# Mutations in a nanobody against the ubiquinol-cytochrome c reductase iron-sulfur subunit

The target is the ubiquinol-cytochrome c reductase iron-sulfur subunit from Alphaproteobacteria.

Target sequence, possibly a single domain: MWRGKPVFIRNRTKDEIEAARKVDVATLPGGANSADDKRVKKDHENFLVLVGICTHLGCIPKGQSMNDAKGDFGGWFCPCHGSHYDTSGRIRKGPAPRDLEVPPYEFVSATKIKIG

Starting nanobody, numbered sequentially along the chain: QVQLVESGGGLVQAGGSLRLSCAASGSPISRYAIGWYRQAPGKQRDFLAVIIIDGSTYYADSVKGRFTISRDNAKNTAYLQMNSLKVEDTAVYYCAAYDPRHPLSEYWGQGTQVTVSS

The predicted pose of the binder on its target:
Amino acid sequence: MWRGKPVFIRNRTKDEIEAARKVDVATLPGGANSADDKRVKKDHENFLVLVGICTHLGCIPKGQSMNDAKGDFGGWFCPCHGSHYDTSGRIRKGPAPRDLEVPPYEFVSATKIKIG
Amino acid sequence: QVQLVESGGGLVQAGGSLRLSCAASGSPISRYAIGWYRQAPGKQRDFLAVIIIDGSTYYADSVKGRFTISRDNAKNTAYLQMNSLKVEDTAVYYCAAYDPRHPLSEYWGQGTQVTVSS
């Protein structure tokens, strides 16, 4: 938890990273700022770190566990109003106006992240 | 605060059908997104289907085309129609409610057993 909000960390597969990198960001609400390489660390591109709060009205998206709803784009699905996020946590379908937030964080070792 | 009670489970032969009910009390079901999950012994709880407030639906690939979620606001009840049942559908089935007005809250029923025999 960070500031009382859940934090999602996904160790993305090669396929999930490739799917995220193929998306034409010009078609997305965030434009160039939604580029996957701006949302992850250069040397840790498999780790996606997100604030788990839907940008519509603040419900908790589903998709963190393997067997939960991931939406049509393989990422997260918010059950309150049907927002779908992709494998970079970007809004792809539904009413949410923005991507899931990437919090400030750093890797303090190969396996340890400091958020804040 | 909404309370949910599942019913309609039982023993059914493979290829058969069942309709599960999720009866809500204490609050109108129309104020919630309603989801169905299941859990077989020794396994994680699996997502099956959700109906959101505007009536649109989303299904897990494993049940798409076989299961249909619906709700009846006048009866304060949601349903899961399960067709073409397979032995691997054997599990305890749970409904859940998600409240946009209290976005950190989730409400769960007690579960109903479905057993599919070959």

All structures and binding effects here are model predictions, and experiments might show otherwise.

Round 1. Y98W replaces a tyrosine in the binder's CDR3 that rests against target Lys62 and Pro79. The variant's predicted binding is stronger than that of the starting design, and it becomes the working design. Trp98 keeps the Pro79 contact but not, in this structure, the one with Lys62. Elsewhere, binder Ala33 now meets target Pro79, and binder Tyr37 packs against target Asp68. The broader indole ring probably makes a better partner for the proline ring, and may help seat neighbouring residues.

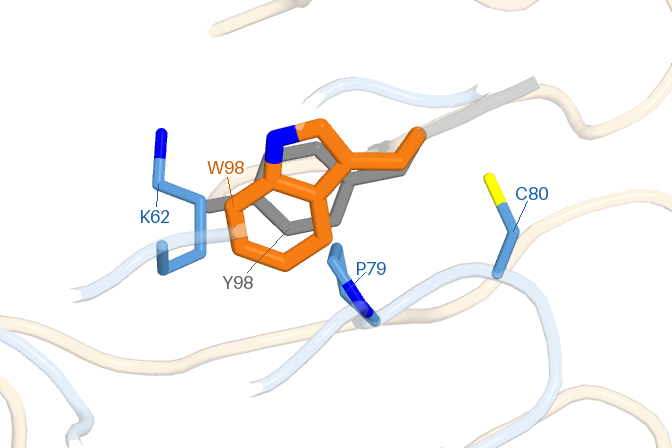
Y98W is shown with the old side chain in gray, the new one in orange, and target Lys62, Pro79 and Cys80 in blue. Throughout, dashed lines are the polar contacts of just the one model drawn; the description keeps to bonds found in a majority of the models.

Round 2. W98Q puts glutamine in place of the tryptophan lying against target Pro79. Once it is introduced, the modelled interaction weakens sharply, and Trp98 stays. The variant cannot be placed reliably on the target, so its contacts are unknown. A flexible, polar amide presumably cannot replace the flat aromatic surface that both tyrosine and tryptophan offer the proline.

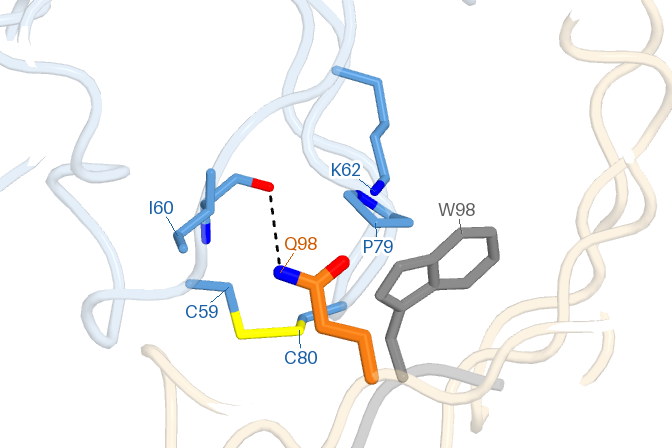
W98Q is shown with target Ile60, Lys62, Pro79 and Cys80.

Round 3. Y58N alters a CDR2 tyrosine that touches target Ala69, Gly71, Phe77 and His84 and hydrogen-bonds to the Gly71 backbone. With this mutation, the binder is predicted to hold the target about as firmly, and the working design keeps Tyr58. Asn58 still touches Phe77 and forms a hydrogen bond to target Asp72, while binder Ile52 also reaches Phe77. These new interactions may offset the loss of the ring.

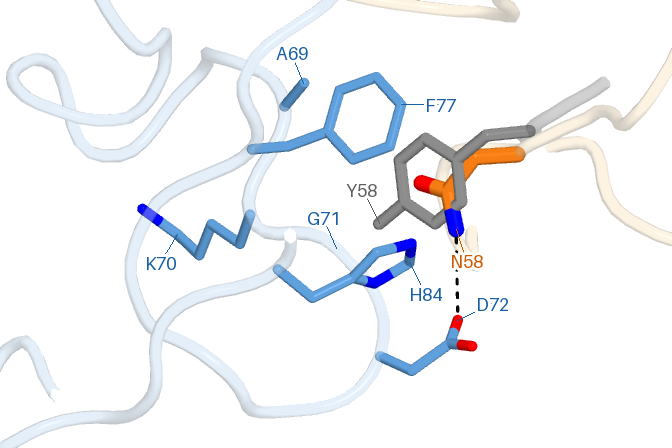
Y58N is shown with target Ala69, Gly71, Asp72, Phe77 and His84.

Round 4. I52W changes a CDR2 isoleucine that sits against target Pro79 and His81. The model suggests that the mutation greatly hinders recognition of the target, and it is not kept. No dependable arrangement of the complex emerges. One plausible reading is that the space beside this target loop is too small for an indole ring.

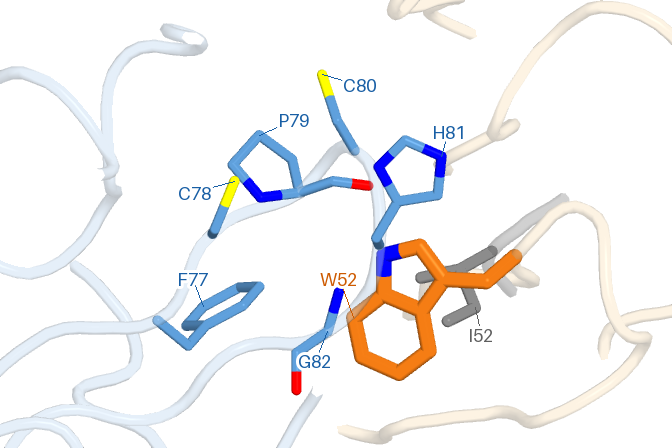
I52W is shown with the target stretch from Phe77 to Gly82.

Round 5. Y58D substitutes aspartate for the CDR2 tyrosine that spans target Ala69, Gly71, Phe77 and His84. Predicted affinity falls far below that of the working design, so Tyr58 remains. The new carboxylate lies close to that of target Asp72. Since the similarly sized but neutral asparagine is tolerated, charge repulsion is a likelier cause than the missing ring.

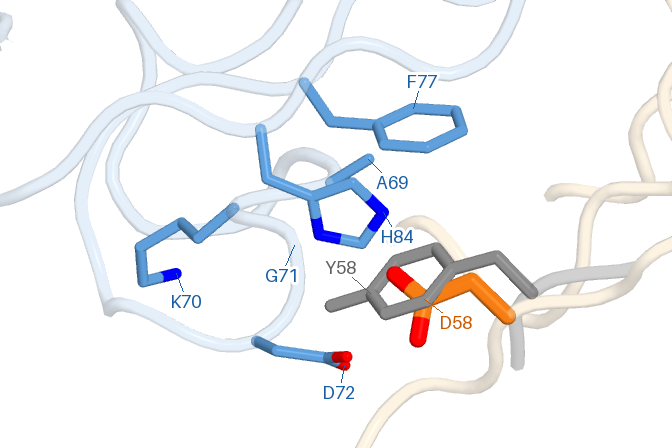
Y58D is shown with target Gly71, Asp72, Phe77 and His84.

Round 6. I52T places threonine at the CDR2 position where isoleucine meets target Pro79 and His81. This variant's computed binding is stronger than that of the working design, which now becomes Y98W+I52T. Thr52 lies against target Cys80 and His81, and the adjacent binder Ile53 gains a backbone-to-backbone hydrogen bond with Cys80. Binder Val50 reaches target Pro79, and the contact with target Cys59 passes from binder Pro103 to Pro100. Threonine is branched like isoleucine but smaller, which may let the two main chains approach closely enough to pair. That would also fit the poor result with tryptophan.

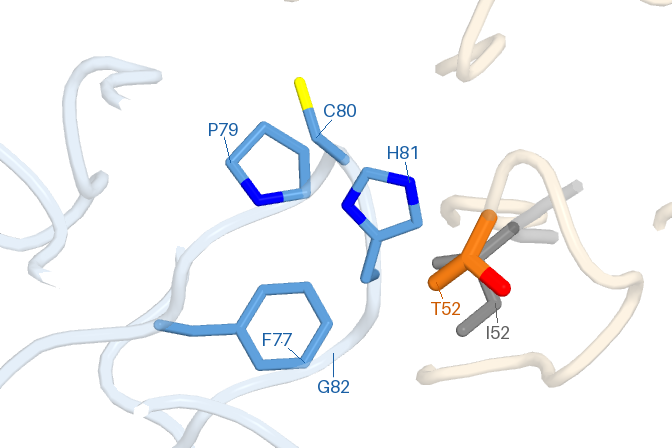
I52T is shown with target Pro79, Cys80, His81 and Gly82.

Round 7. H102R exchanges a CDR3 histidine that has no lasting contact with the target. Once arginine is introduced, the predicted interaction persists essentially unaltered, and His102 is retained. Arg102 finds no steady partner either, which probably explains why its extra length and positive charge matter so little.

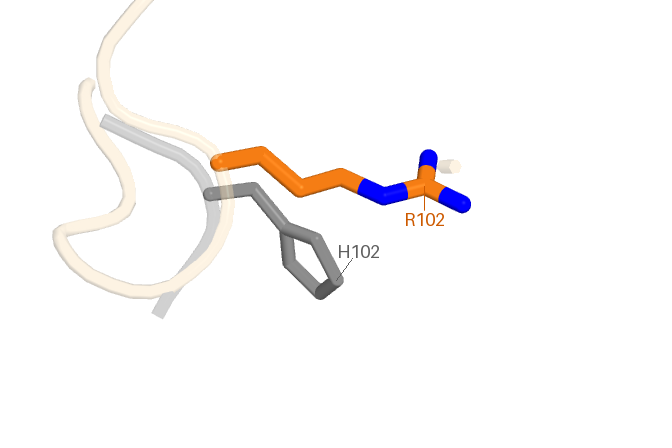
H102R is shown with no target residue near enough to be drawn.

Round 8. I53L swaps one isomer for another in CDR2, where Ile53 leans on target His81 and shares a main-chain hydrogen bond with Cys80. With leucine, the binder is expected to hold the target about as firmly, and the working design is unchanged. Leu53 preserves both interactions, so the exact branching of this hydrophobic side chain appears unimportant.

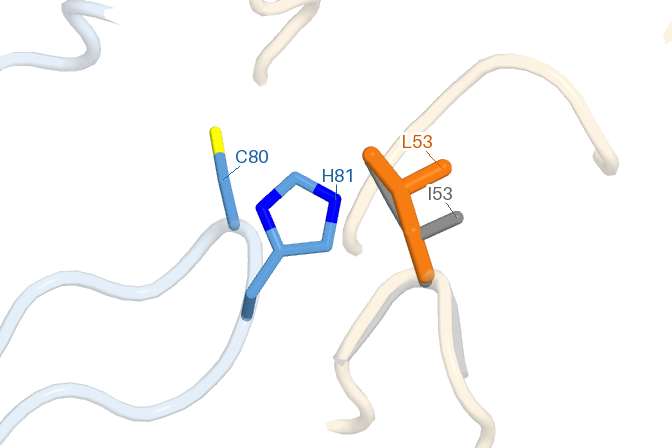
I53L is shown with target Cys80 and His81.

Round 9. I53T brings a hydroxyl group to the same position, replacing the isoleucine that engages target Cys80 and His81. The model suggests that this hinders recognition, and Ile53 stays. Thr53 keeps the main-chain bond and adds hydrogen bonds to the Cys80 backbone and to His81, but it no longer packs against the histidine. Polar groups must give up bonds to water before bonding to each other, so the additions may not repay the lost nonpolar contact.

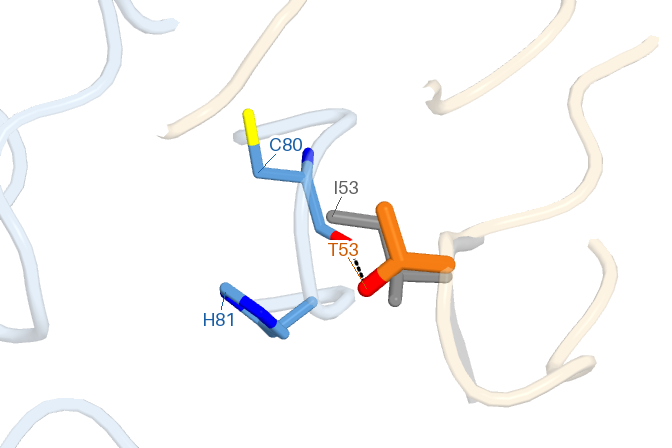
I53T is shown with target Cys80 and His81.

Round 10. Y58L sets an aliphatic side chain where the binder's tyrosine contacts target Ala69, Gly71, Phe77 and His84. Predicted affinity is left much as it is, and the mutation is not carried forward. Leu58 touches Gly71 and Phe77 without the tyrosine's hydrogen bond to the Gly71 backbone, and binder Thr52 picks up target Pro79. Neither the aromatic ring nor its hydroxyl seems essential here.

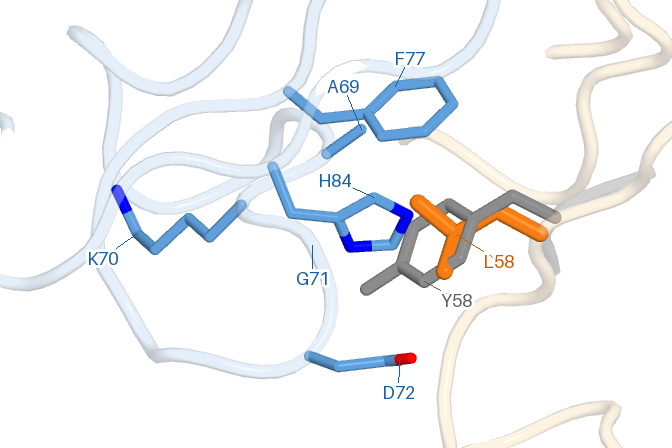
Y58L is shown with target Ala69, Gly71, Phe77 and His84.

Round 11. A33E replaces a CDR1 alanine nestled against target Pro79 and Cys80. The variant's predicted binding is far weaker than that of the working design, which keeps Ala33. The calculation yields no trustworthy bound structure from which to read new contacts. A long, charged side chain would probably be both crowded and poorly hydrated at this site.

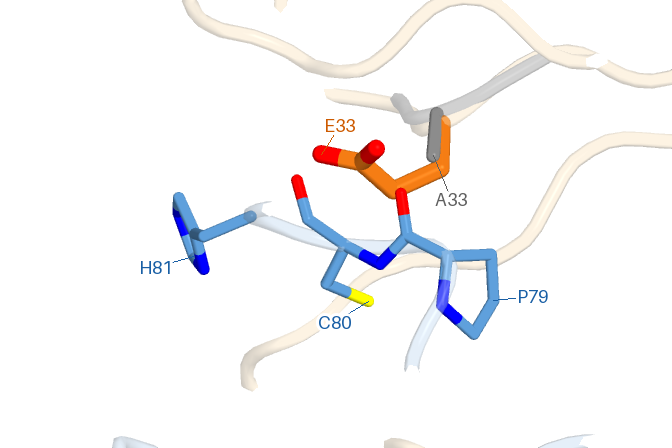
A33E is laid onto the earlier design's pose, with target Pro79, Cys80 and His81.

Round 12. I53P introduces proline at the CDR2 residue whose backbone pairs with target Cys80 and whose side chain meets His81. With proline in place, the modelled interaction weakens greatly, and the mutation is set aside. Pro53 only grazes Cys80, with both the backbone bond and the His81 packing gone. Binder Thr52 also loses Cys80, and the contact with target Cys59 shifts from binder Pro100 back to Pro103. Proline has no amide hydrogen and restricts the main chain's shape, and either property could undo the pairing.

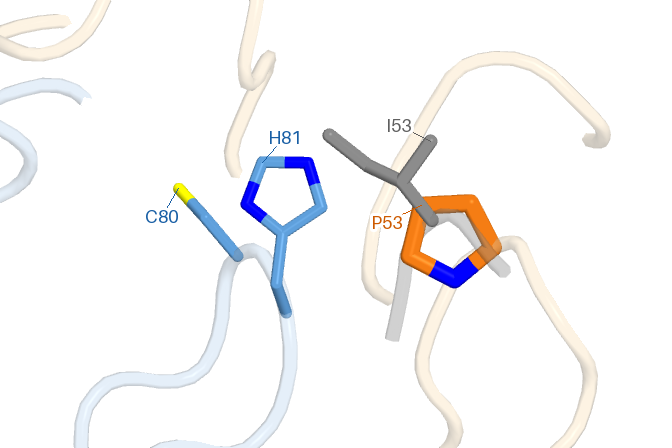
I53P is shown with target Cys80 and His81.

Round 13. D54N removes the charge from a CDR2 aspartate that just brushes target His81. With asparagine, the binder is predicted to hold the target about as firmly, so Asp54 remains. Asn54 makes only glancing contact with target Cys80 and His81. The position seems too peripheral for this change of charge to count.

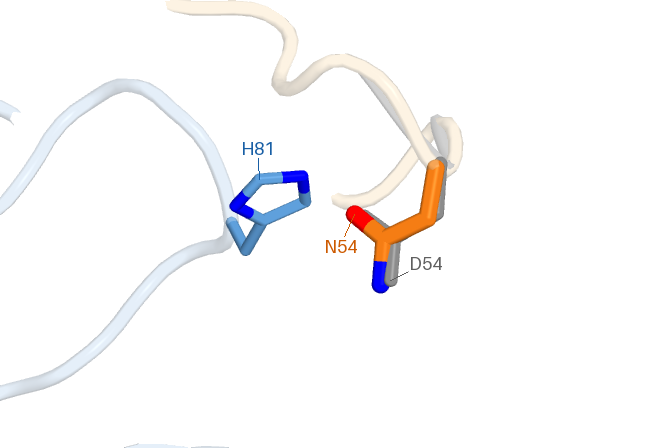
D54N is shown with target His81.

Round 14. I53S substitutes serine for the CDR2 isoleucine beside target Cys80 and His81. The model suggests that the mutation hinders recognition, and the working design stands. Ser53 retains the main-chain bond and makes another hydrogen bond to the Cys80 backbone, but loses the packing against His81. Taken with leucine and threonine, this suggests that the position benefits from a sizeable nonpolar side chain as well as from backbone pairing.

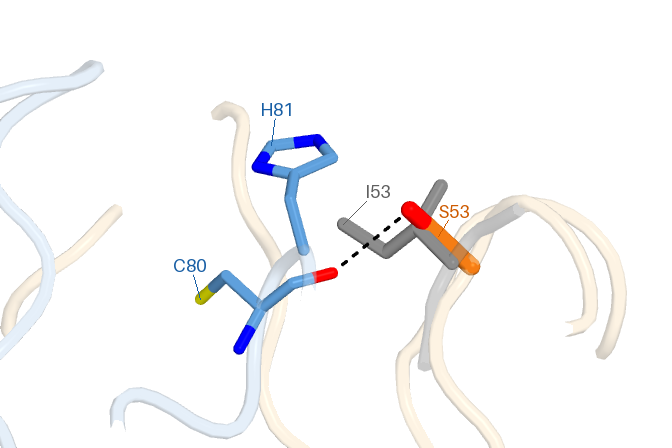
I53S is shown with target Cys80 and His81.

Round 15. Y58D is made in the design carrying Thr52, where binder Tyr58 still covers target Ala69, Gly71, Phe77 and His84. Computed affinity drops steeply, and tyrosine is kept. Asp58 touches Phe77 and binder Thr52 gains target Pro79, but the carboxylate again sits near target Asp72. With both asparagine and leucine tolerated here, repulsion between like charges remains the simplest explanation.

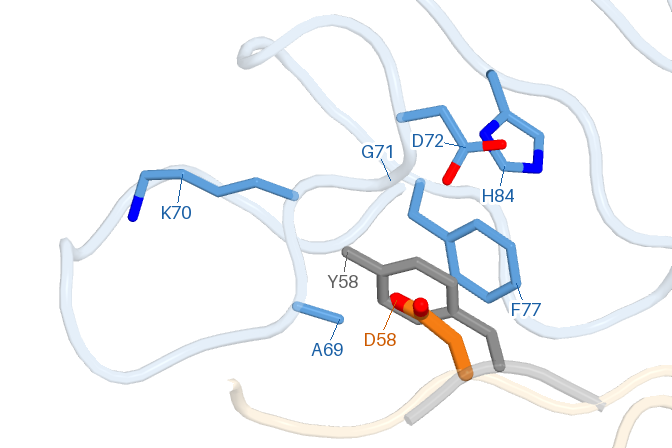
Y58D is shown with target Ala69, Gly71, Asp72 and Phe77.

Round 16. P103A changes a CDR3 proline that rests on target Gly58. The variant's predicted binding is on par with that of the working design, which retains Pro103. Ala103 merely skims target Gly58, Cys59 and Ile60. The proline's contact and rigidity therefore appear to contribute little.

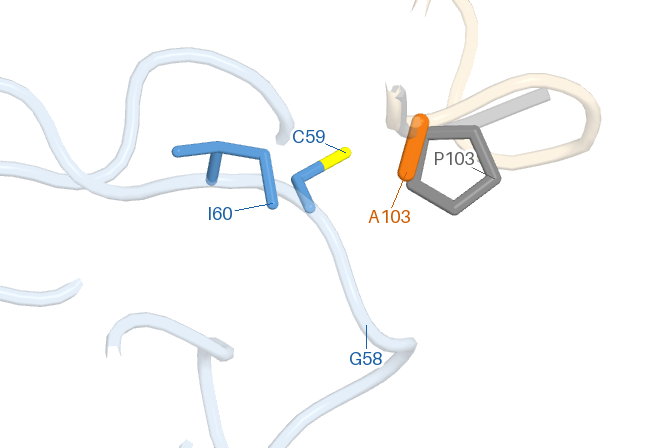
P103A is shown with target Gly58, Cys59 and Ile60.

Round 17. A33P puts proline in place of the CDR1 alanine that contacts target Pro79 and Cys80. Once it is introduced, the modelled interaction remains about as strong, and Ala33 stays. Pro33 keeps both contacts. Further away, binder Pro103 gains target Ile60 and binder Leu104 gains target Pro6, while binder Asp46 loses its hydrogen bond to target Asn67. A compact, uncharged residue seems to fit where glutamate does not.

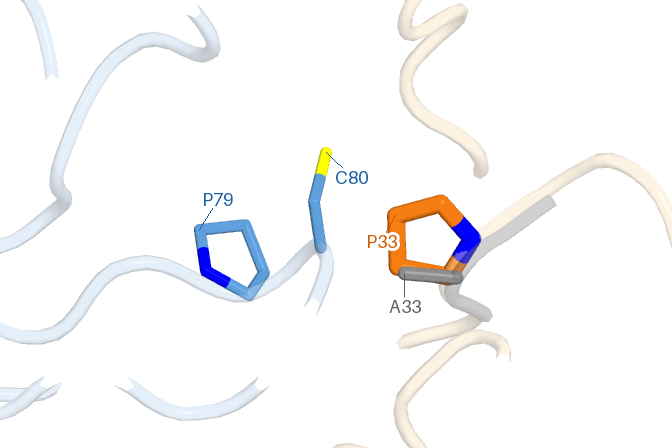
A33P is shown with target Pro79 and Cys80.

The best design overall is Y98W+I52T. Its predicted binding is far better than that of the starting nanobody, although confidence in the modelled interface is only moderate.

Final sequence: QVQLVESGGGLVQAGGSLRLSCAASGSPISRYAIGWYRQAPGKQRDFLAVITIDGSTYYADSVKGRFTISRDNAKNTAYLQMNSLKVEDTAVYYCAAWDPRHPLSEYWGQGTQVTVSS

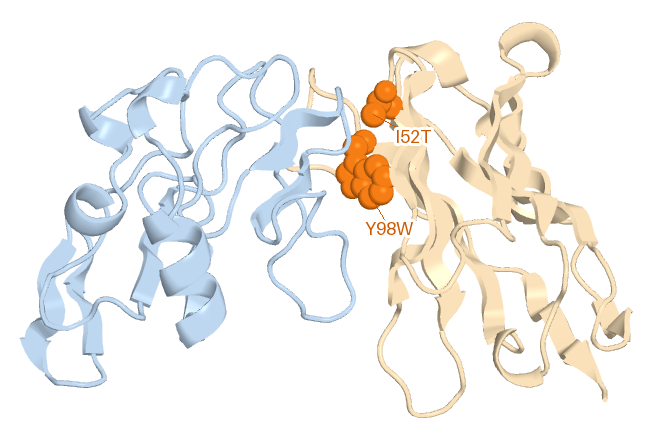
The final complex is shown with the target in pale blue, the binder in pale orange, and the side chains changed by Y98W+I52T as orange spheres.

The predictions favor a binder that fits closely around the target loop formed by Pro79, Cys80 and His81. At binder position 98 they prefer a large aromatic residue, with tryptophan contacting target Pro79 and Lys62 in the final complex. Position 52 does best with the small threonine, and position 33 accepts the compact alanine or proline. Position 53 calls for a backbone able to pair with target Cys80, together with isoleucine or leucine to lie against His81. At position 58, beside target Phe77, the neutral tyrosine, leucine and asparagine serve about equally.

Around this centre, binder framework residues Tyr37, Gln44, Asp46 and Phe47 engage the target from Asn67 to Ala69. Binder Val50, Pro100 and Leu104 add nonpolar contacts, and binder Glu106 forms a salt bridge with target Lys62. None of these positions is mutated, so their contributions are untested. The substitutions tried at binder positions 54, 102 and 103 make little predicted difference.

The predictions most strongly disfavor glutamine in place of the aromatic ring at binder position 98, tryptophan's bulk at 52, glutamate at 33, proline at 53, and a negative charge at 58 next to target Asp72. They also disfavor trading the nonpolar contact at position 53 for a small hydroxyl side chain, even when the trade adds hydrogen bonds.